# A minibinder for a putative DNA-binding protein from Rhodospirillales

A leucine near the end of a helix, with charged arginines close by, marked the binding site on this target, a putative DNA-binding protein from Rhodospirillales. Every structure and every effect on binding described here was predicted by computation, not measured.

Target sequence: MLYTAPEICRRVGERVRTLRLARGLSQSVLAERAGVSFSTYRRLEATGQVSFADIVRTAIALRAEDALLELFPAPEYATLNEALKQTAPGPRRAPRRRKGADECA

Starting binder, 66 residues: SSRIEELKREAYELIRELKSMKMEEKTKELVETLEKLLKSDDGDEQDFEDIVELLEKILEKVKASS

Folding the sequences together gives this model.
């Protein structure tokens, strides 16, 4: 099955609506909490065709932003082997003088 | 306004029918959450349409499980 962009947007809007209802929130209350205008919020639920920033604001208000933080992961950071290769075993030779100084009040 | 009153009446009828049936605890919590939203002053016609539609789906699922 191939999805068009409008279809994906609509599906996201439907998922937002379902989550909002499961949290017992009206459209007006959620829009206010997200800092999104009521008209923009209604368009989000109906079509999903709003700015990405407004989608992020809404996700934060629903405490659902974690999935967005995983969107488009960098290929070099997606594997443990790549991360380990980029992180040299440097702490054996770490300069130690600054770590102790930062702990003093 | 008469549309909102009709939607609320439909929602309360669905809730009453659901409360007469055995429901899983998570389903019961969802119905109670929707009932609280239905009673709040925050909702508009679209919210009540959404509530009715979801309650209808819940009722069909509960009937299919009985």
């Amino acid at each position: 099955m191939l999805y068009t962009a409008p279809e994906i947007c609509r599906r996201v809007g439907e998922r937002v609506r379902t989550l909002r209802l499961a949290r017992g929130l009206s459209q007006s209350v959620l829009a206010e909490r997200a800092g999104v205008s009521f008209s923009t919020y209604r368009r989000l639920e109906a079509t999903g065709q709003v700015s990405f920033a407004d989608i992020v604001r809404t996700a934060i208000a629903l405490r659902a932003e974690d999935a967005l933080l995983e969107l488009f992961p960098a290929p070099e950071y997606a594997t443990l082997n790549e991360a380990l290769k980029q992180t040299a075993p440097g702490p054996r030779r770490a300069p130690r003088r600054r770590k102790g100084a930062d702990e003093c009040a | 306004s008469s549309r909102i009153e009709e939607l609320k009446r439909e929602a309360y009828e669905l809730i009453r029918e659901l409360k007469s049936m055995k429901m899983e605890e998570k389903t019961k919590e969802l119905v109670e959450t929707l009932e609280k939203l239905l009673k709040s002053d925050d909702g508009d016609e679209q919210d009540f349409e959404d509530i009715v539609e979801l309650l209808e789906k819940i009722l069909e699922k509960v009937k299919a499980s009985s």

That leucine, target L21, lay against binder L34 from helix 2 and binder D50 and L54 from helix 3. Beyond it, the target's G24, L25 and S26 formed a loop leading into another helix at Q27. Each trial altered the parent sequence, meaning the best design up to that point.

## Trial 1: L54->V

Binder L54 rested against target L21. Shortening it to valine was predicted to be neutral, and the parent sequence was kept. V54 only grazed L21, which suggested that the original contact had contributed little.

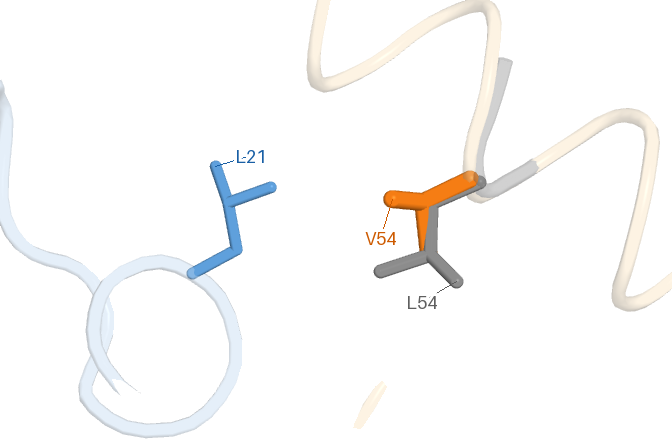
L54->V beside target L21, with the old side chain gray, the new one orange and the target's residues blue. Each close-up shows one of several predicted models, with close polar atoms joined by dashes; the description keeps to bonds found in a majority of the models.

## Trial 2: L30->F

In helix 2, binder L30 sat against the small side chain of target A22. The phenylalanine variant was a much poorer predicted binder and could not be placed reliably on the target. Both residues are hydrophobic, so the flat, bulkier ring may have been the wrong shape.

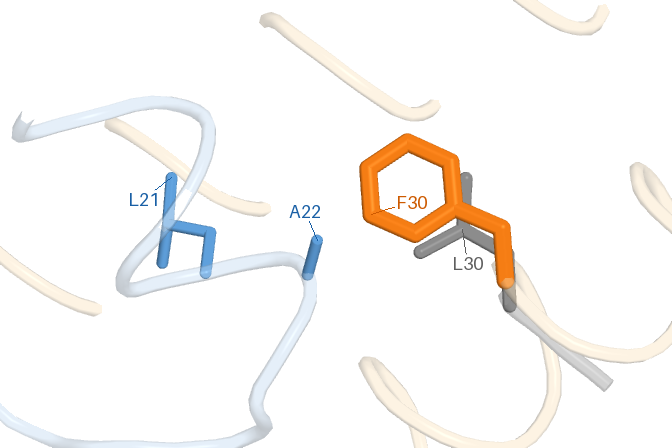
L30->F with target L21 and A22.

## Trial 3: G43->S

G43, in the binder's loop before helix 3, made only glancing contact with target S26. Serine here was expected to enhance affinity, and it entered the parent sequence. The contact remained just as slight and did not explain the gain. Serine, being less flexible than glycine, may have steadied the loop.

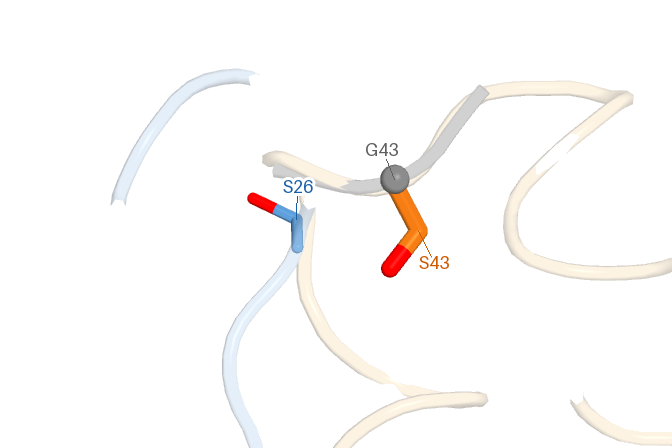
G43->S near target S26.

## Trial 4: L37->A and L54->R

Binder L37 covered the target's G24, L25 and S26, while binder L54 met target L21. Together the substitutions were predicted to be strongly deleterious, leaving no dependable model of the complex. Alanine would withdraw packing from the target loop, and arginine would bring positive charge toward an arginine-rich helix. Either could have been responsible.

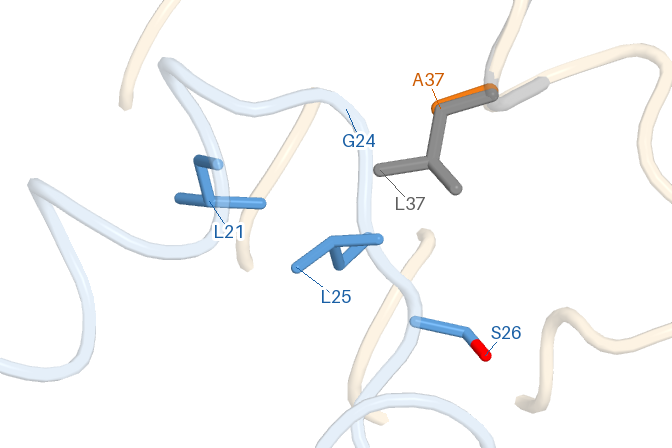
L37->A, laid onto the earlier design's pose, with target L21, G24, L25 and S26.

## Trial 5: D47->P

Binder D47 formed a salt bridge with target R20, lay against S26 and hydrogen-bonded to Q27, including its backbone. Proline was expected to reduce affinity sharply, and the binding arrangement became uncertain. It lacked the carboxylate that served those polar contacts, and it might also have distorted helix 3.

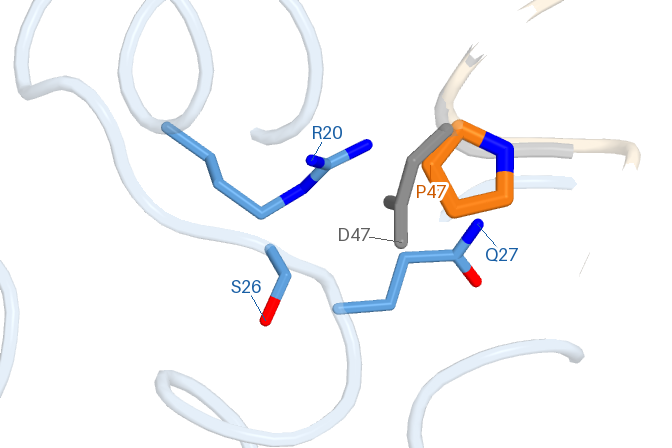
D47->P, laid onto the earlier design's pose, with target R20, S26 and Q27.

## Trial 6: L30->H

Histidine replaced binder L30, the neighbor of target A22. The result was a far poorer predicted binder with no well-defined position on the target. Like phenylalanine, histidine put a rigid ring where a branched aliphatic chain had fitted, and its polarity probably suited an alanine methyl group poorly.

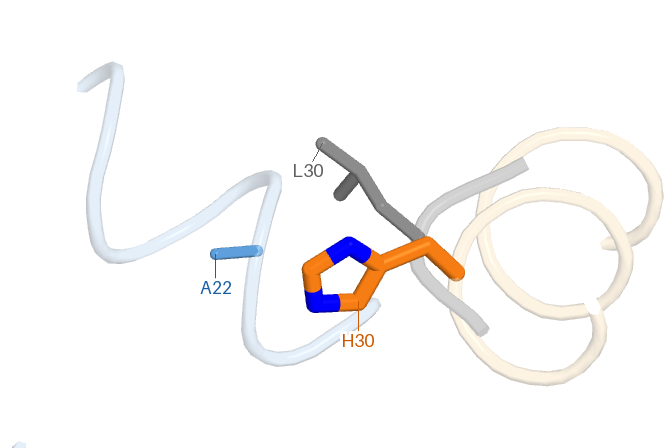
L30->H beside target A22.

## Trial 7: L30->R

The same binder leucine facing target A22 was changed to arginine. This was predicted to be deleterious, though less so than either ring. R30 kept no consistent contact with the target, and a new salt bridge between binder E53 and target R17 did not compensate. A flexible side chain could perhaps swing aside, at the cost of the nonpolar contact.

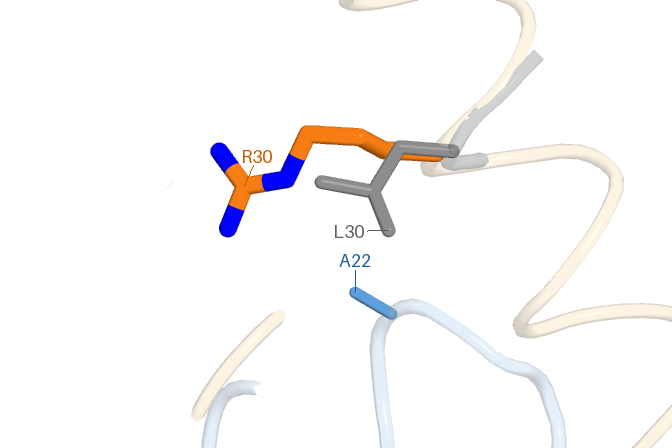
L30->R beside target A22.

## Trial 8: D50->Q

Binder D50 lay against target R17 and L21 and formed salt bridges with R17 and R20, although it was also near the like-charged target E45. Glutamine gave a poorer predicted binder. Q50 still touched R17 and L21 but lost both salt bridges.

The interface also shifted. Binder L37 gained target L21 while losing L25 and S26, and binder D42 left target V29. Target R17 acquired a salt bridge from binder D44 and a hydrogen bond from binder Q46. These new partners apparently did not offset the lost charge and packing.

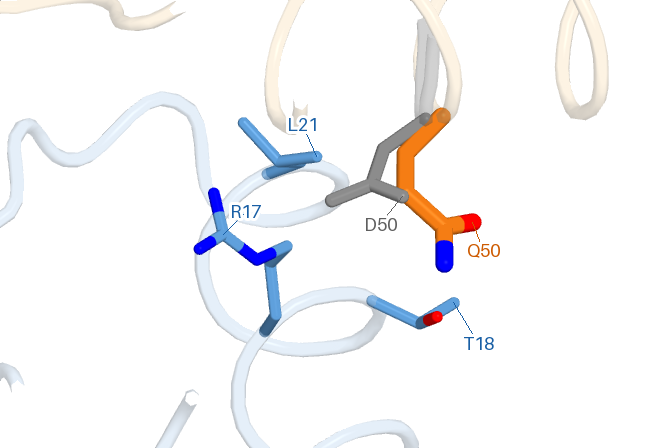
D50->Q, with the old binder laid onto the new pose, near target R17, T18 and L21.

## Trial 9: L34->F and I51->K

Both binder residues faced target L21, with L34 in firm contact and I51 only brushing it. The pair was expected to reduce affinity greatly, and no convincing complex emerged. Ring bulk may have crowded L21, or lysine may have disturbed the hydrophobic packing between the binder's helices. Their effects could not be separated.

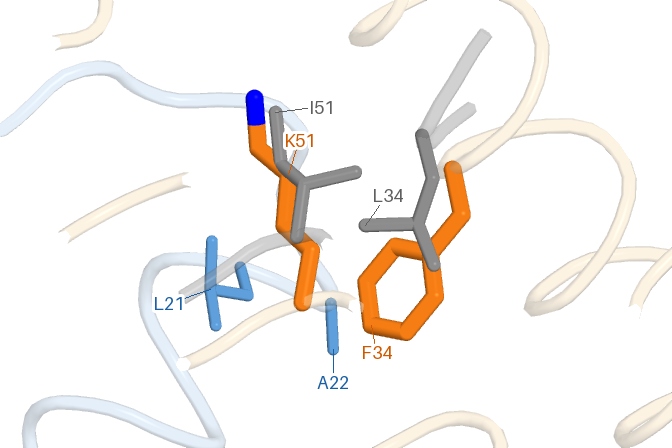
L34->F and I51->K with target L21 and A22.

## Trial 10: D44->W

In the parent sequence, the binder's loop residue D44 made a salt bridge with target R42. Tryptophan was predicted to be highly deleterious, and the binder's placement became unreliable. The likely causes were the loss of that charge pair and the difficulty of fitting a large ring into a short loop.

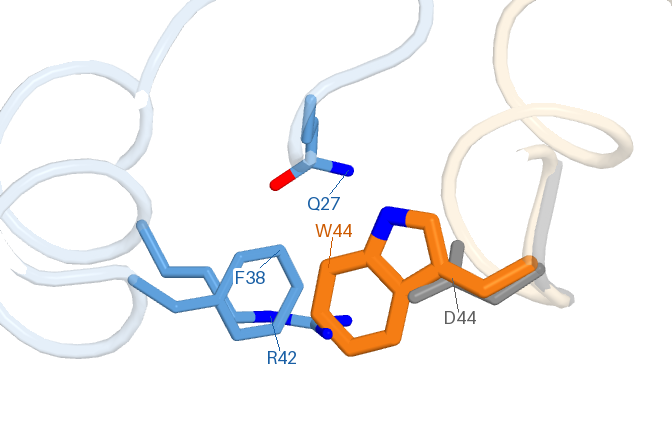
D44->W, laid onto the earlier design's pose, with target Q27, F38 and R42.

## Trial 11: D47->W

Tryptophan took the place of binder D47, the partner of target R20, S26 and Q27. This variant was a much poorer predicted binder, without a trustworthy docked structure. As with proline, the carboxylate was gone, and added hydrophobic surface seemed no substitute in this polar niche.

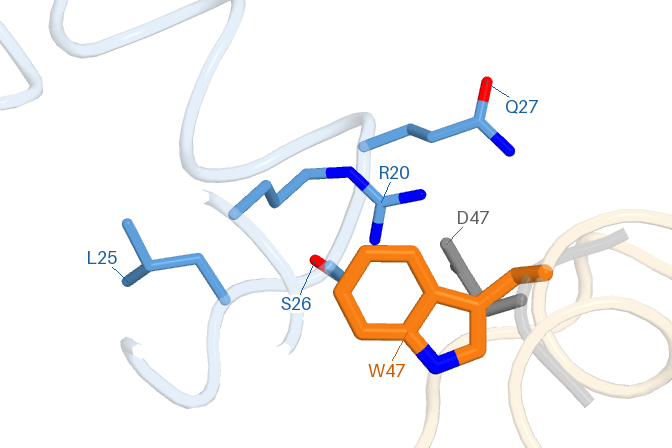
D47->W, laid onto the earlier design's pose, with target R20, L25, S26 and Q27.

## Trial 12: L37->A and D42->N

Binder L37 packed against the target loop from G24 to S26. Binder D42 touched target V29 and made a backbone hydrogen bond to S28. A steep reduction in affinity was expected for the pair, and the complex was left unresolved. Asparagine could in principle preserve a backbone bond, so suspicion fell on L37->A, shared with trial 4, but that substitution was never tested alone.

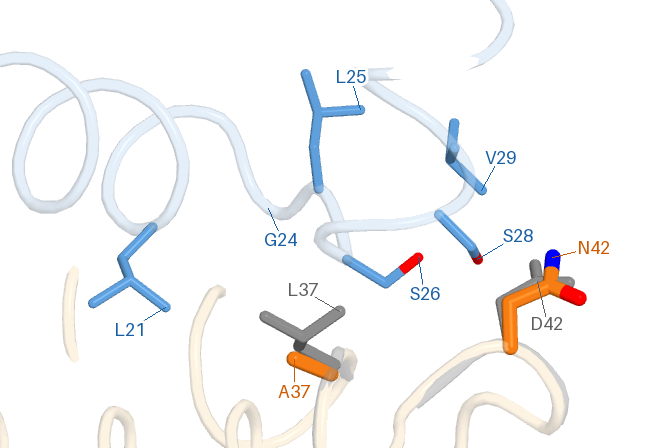
L37->A and D42->N, laid onto the earlier design's pose, with target L21, G24, L25, S26, S28 and V29.

## Trial 13: D47->R

Arginine reversed the charge of binder D47, which had paired with target R20 and hydrogen-bonded to Q27. The predicted effect was severely deleterious, with no binding mode established. Repulsion from R20 was plausible, but the simplest explanation covering proline, tryptophan and arginine was that this spot needed a small acidic side chain.

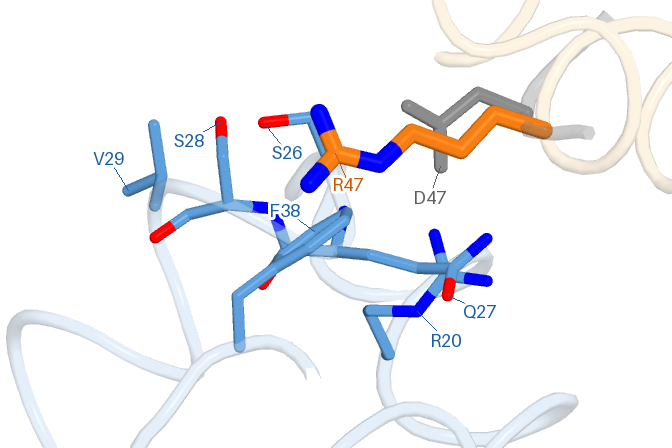
D47->R, laid onto the earlier design's pose, with target R20, S26, Q27, S28, V29 and F38.

## Trial 14: L30->K and D42->N

These substitutions replaced the binder's contact with target A22 and its loop contact with target S28 and V29. They produced a far poorer predicted binder whose orientation was in doubt. Lysine fitted the pattern of unfavorable replacements for L30. However, D42->N had now appeared in two unfavorable pairs, and its loss of negative charge might also have mattered.

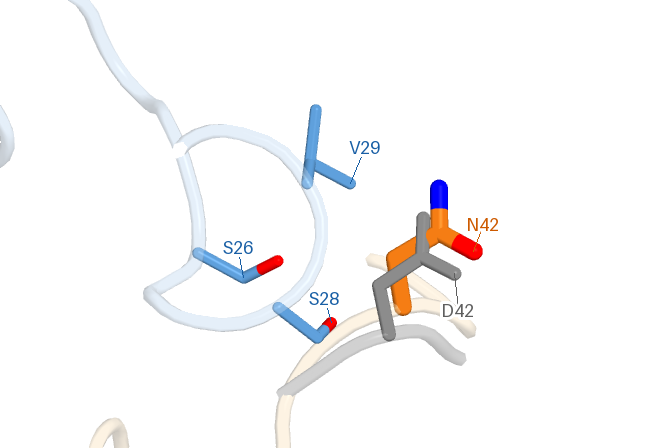
D42->N with target S26, S28 and V29.

## Trial 15: E32->D

Binder E32, in helix 2, had no lasting contact with the target. Aspartate was predicted to be neutral and was not carried forward. It too stayed clear of the target, and keeping the same charge probably left the binder's surface much as before.

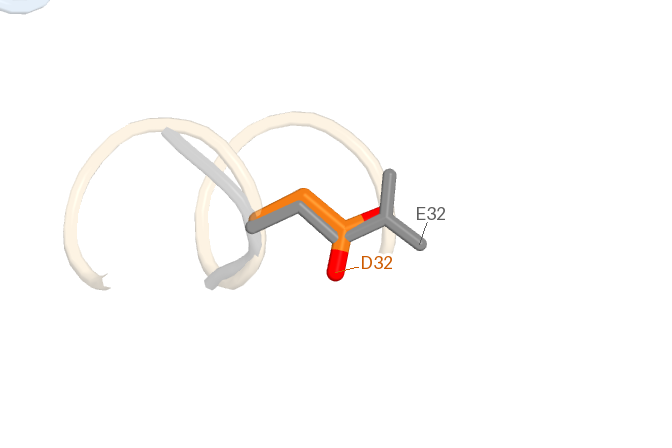
E32->D, with no target residue close enough to be drawn.

## Trial 16: L54->Y

Tyrosine replaced binder L54 at its contact with target L21. The variant was a better predicted binder and became the parent sequence. Y54 kept L21 and also reached target T18, one helical turn away. Since valine had made little difference, the gain probably came from covering surface that neither aliphatic residue had reached.

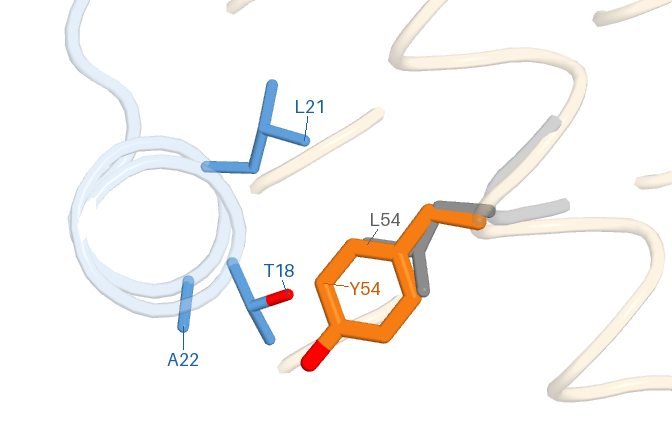
L54->Y with target T18, L21 and A22.

## Trial 17: T33->A

Binder T33 lightly touched target L21, A22, R23 and G24. Alanine was expected to reduce affinity, so threonine stayed. A33 retained the same faint contacts, which left the loss unexplained. Threonine's extra bulk may have helped fill the space at the end of the target helix.

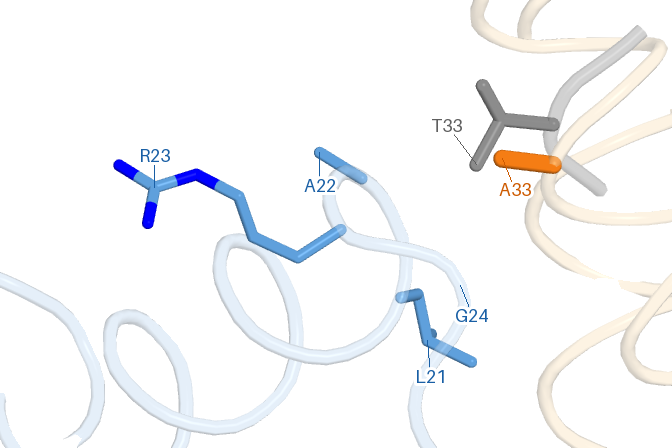
T33->A with target L21, A22, R23 and G24.

## Trial 18: E60->A

Binder E60 lay in helix 3 without a persistent target partner. Changing it to alanine was predicted to be neutral, and the parent sequence stood. A60 was likewise out of contact, suggesting that negative charge mattered little this far along the helix.

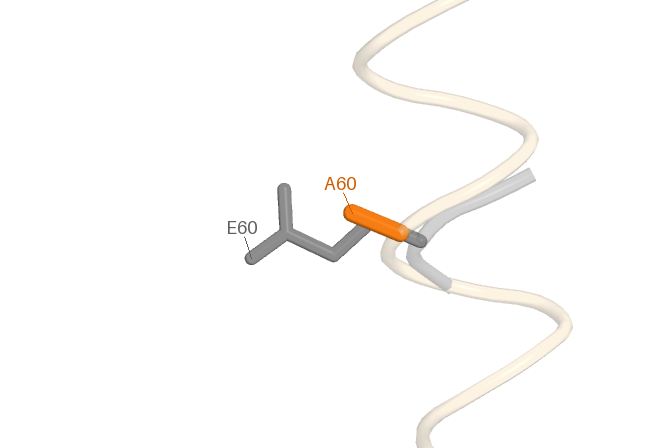
E60->A, with no target residue near enough to be shown.

## Trial 19: Q46->D and D50->G

Binder Q46 only skimmed target Q27 and R42. Binder D50 lay against target R17 and L21 and bridged to R17 and R20, with E45 nearby. The combination was predicted to be beneficial, and both substitutions were kept.

D46 formed a salt bridge and a backbone hydrogen bond with target R17, plus a hydrogen bond to Q27, although it too lay near E45. G50 made only faint contact with R17 and L21. Binder D42 lost its bond to target S28, and binder D47 lost one bond to Q27 while keeping the one to its backbone.

In effect, the acid had moved one turn along helix 3. This could explain why removing D50 was tolerated here but not in trial 8, although neither substitution could be credited alone.

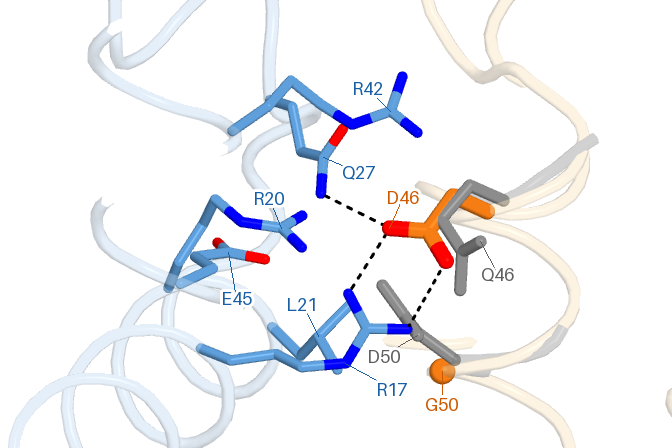
Q46->D and D50->G with target R17, R20, L21, Q27, R42 and E45.

## The resulting design

The best design carried G43->S, Q46->D, D50->G and L54->Y. It was a far better predicted binder than the starting sequence, and its interface was modelled with confidence.

Final binder: SSRIEELKREAYELIRELKSMKMEEKTKELVETLEKLLKSDDSDEDDFEGIVEYLEKILEKVKASS

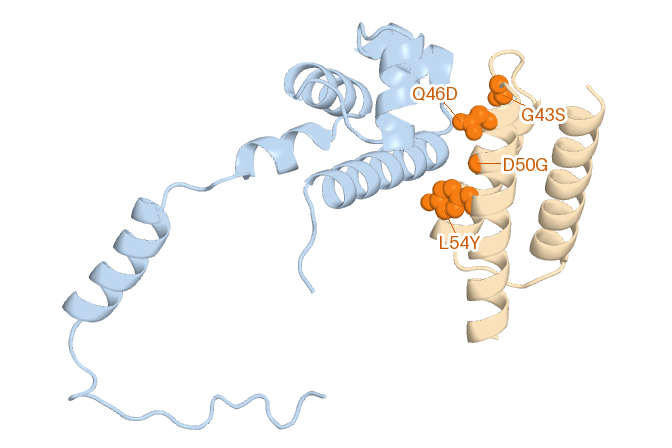
The whole final complex, with the target pale blue, the binder pale orange and side chains that differ from the start as orange spheres.

## What this target wants from a binder

The predictions favored nonpolar cover over the end of the target helix. Binder L30 met target A22, L34 met L21, and L37 lay across G24 to S26, though only L30 of these three was tested alone. Position 54 had room for tyrosine, which in the final model spanned target T18, L21 and A22. Threonine was preferred to alanine at binder position 33.

Beside that patch, the predictions favored well-placed acids. Binder D47 served target R20 and the Q27 backbone, while target R17 was paired with an aspartate on helix 3, best in the combination of D46 with G50. In the binder's loop, they supported serine at 43 and keeping D44, along with D42 against target V29, though the evidence for D42 came only from paired substitutions.

The changes to avoid, by these predictions, were rings or positive charges at binder position 30, replacing the acid at 47, tryptophan at 44, and neutralizing D50 without supplying another acid nearby. Truncating L37 and combining F34 with K51 were also suspect.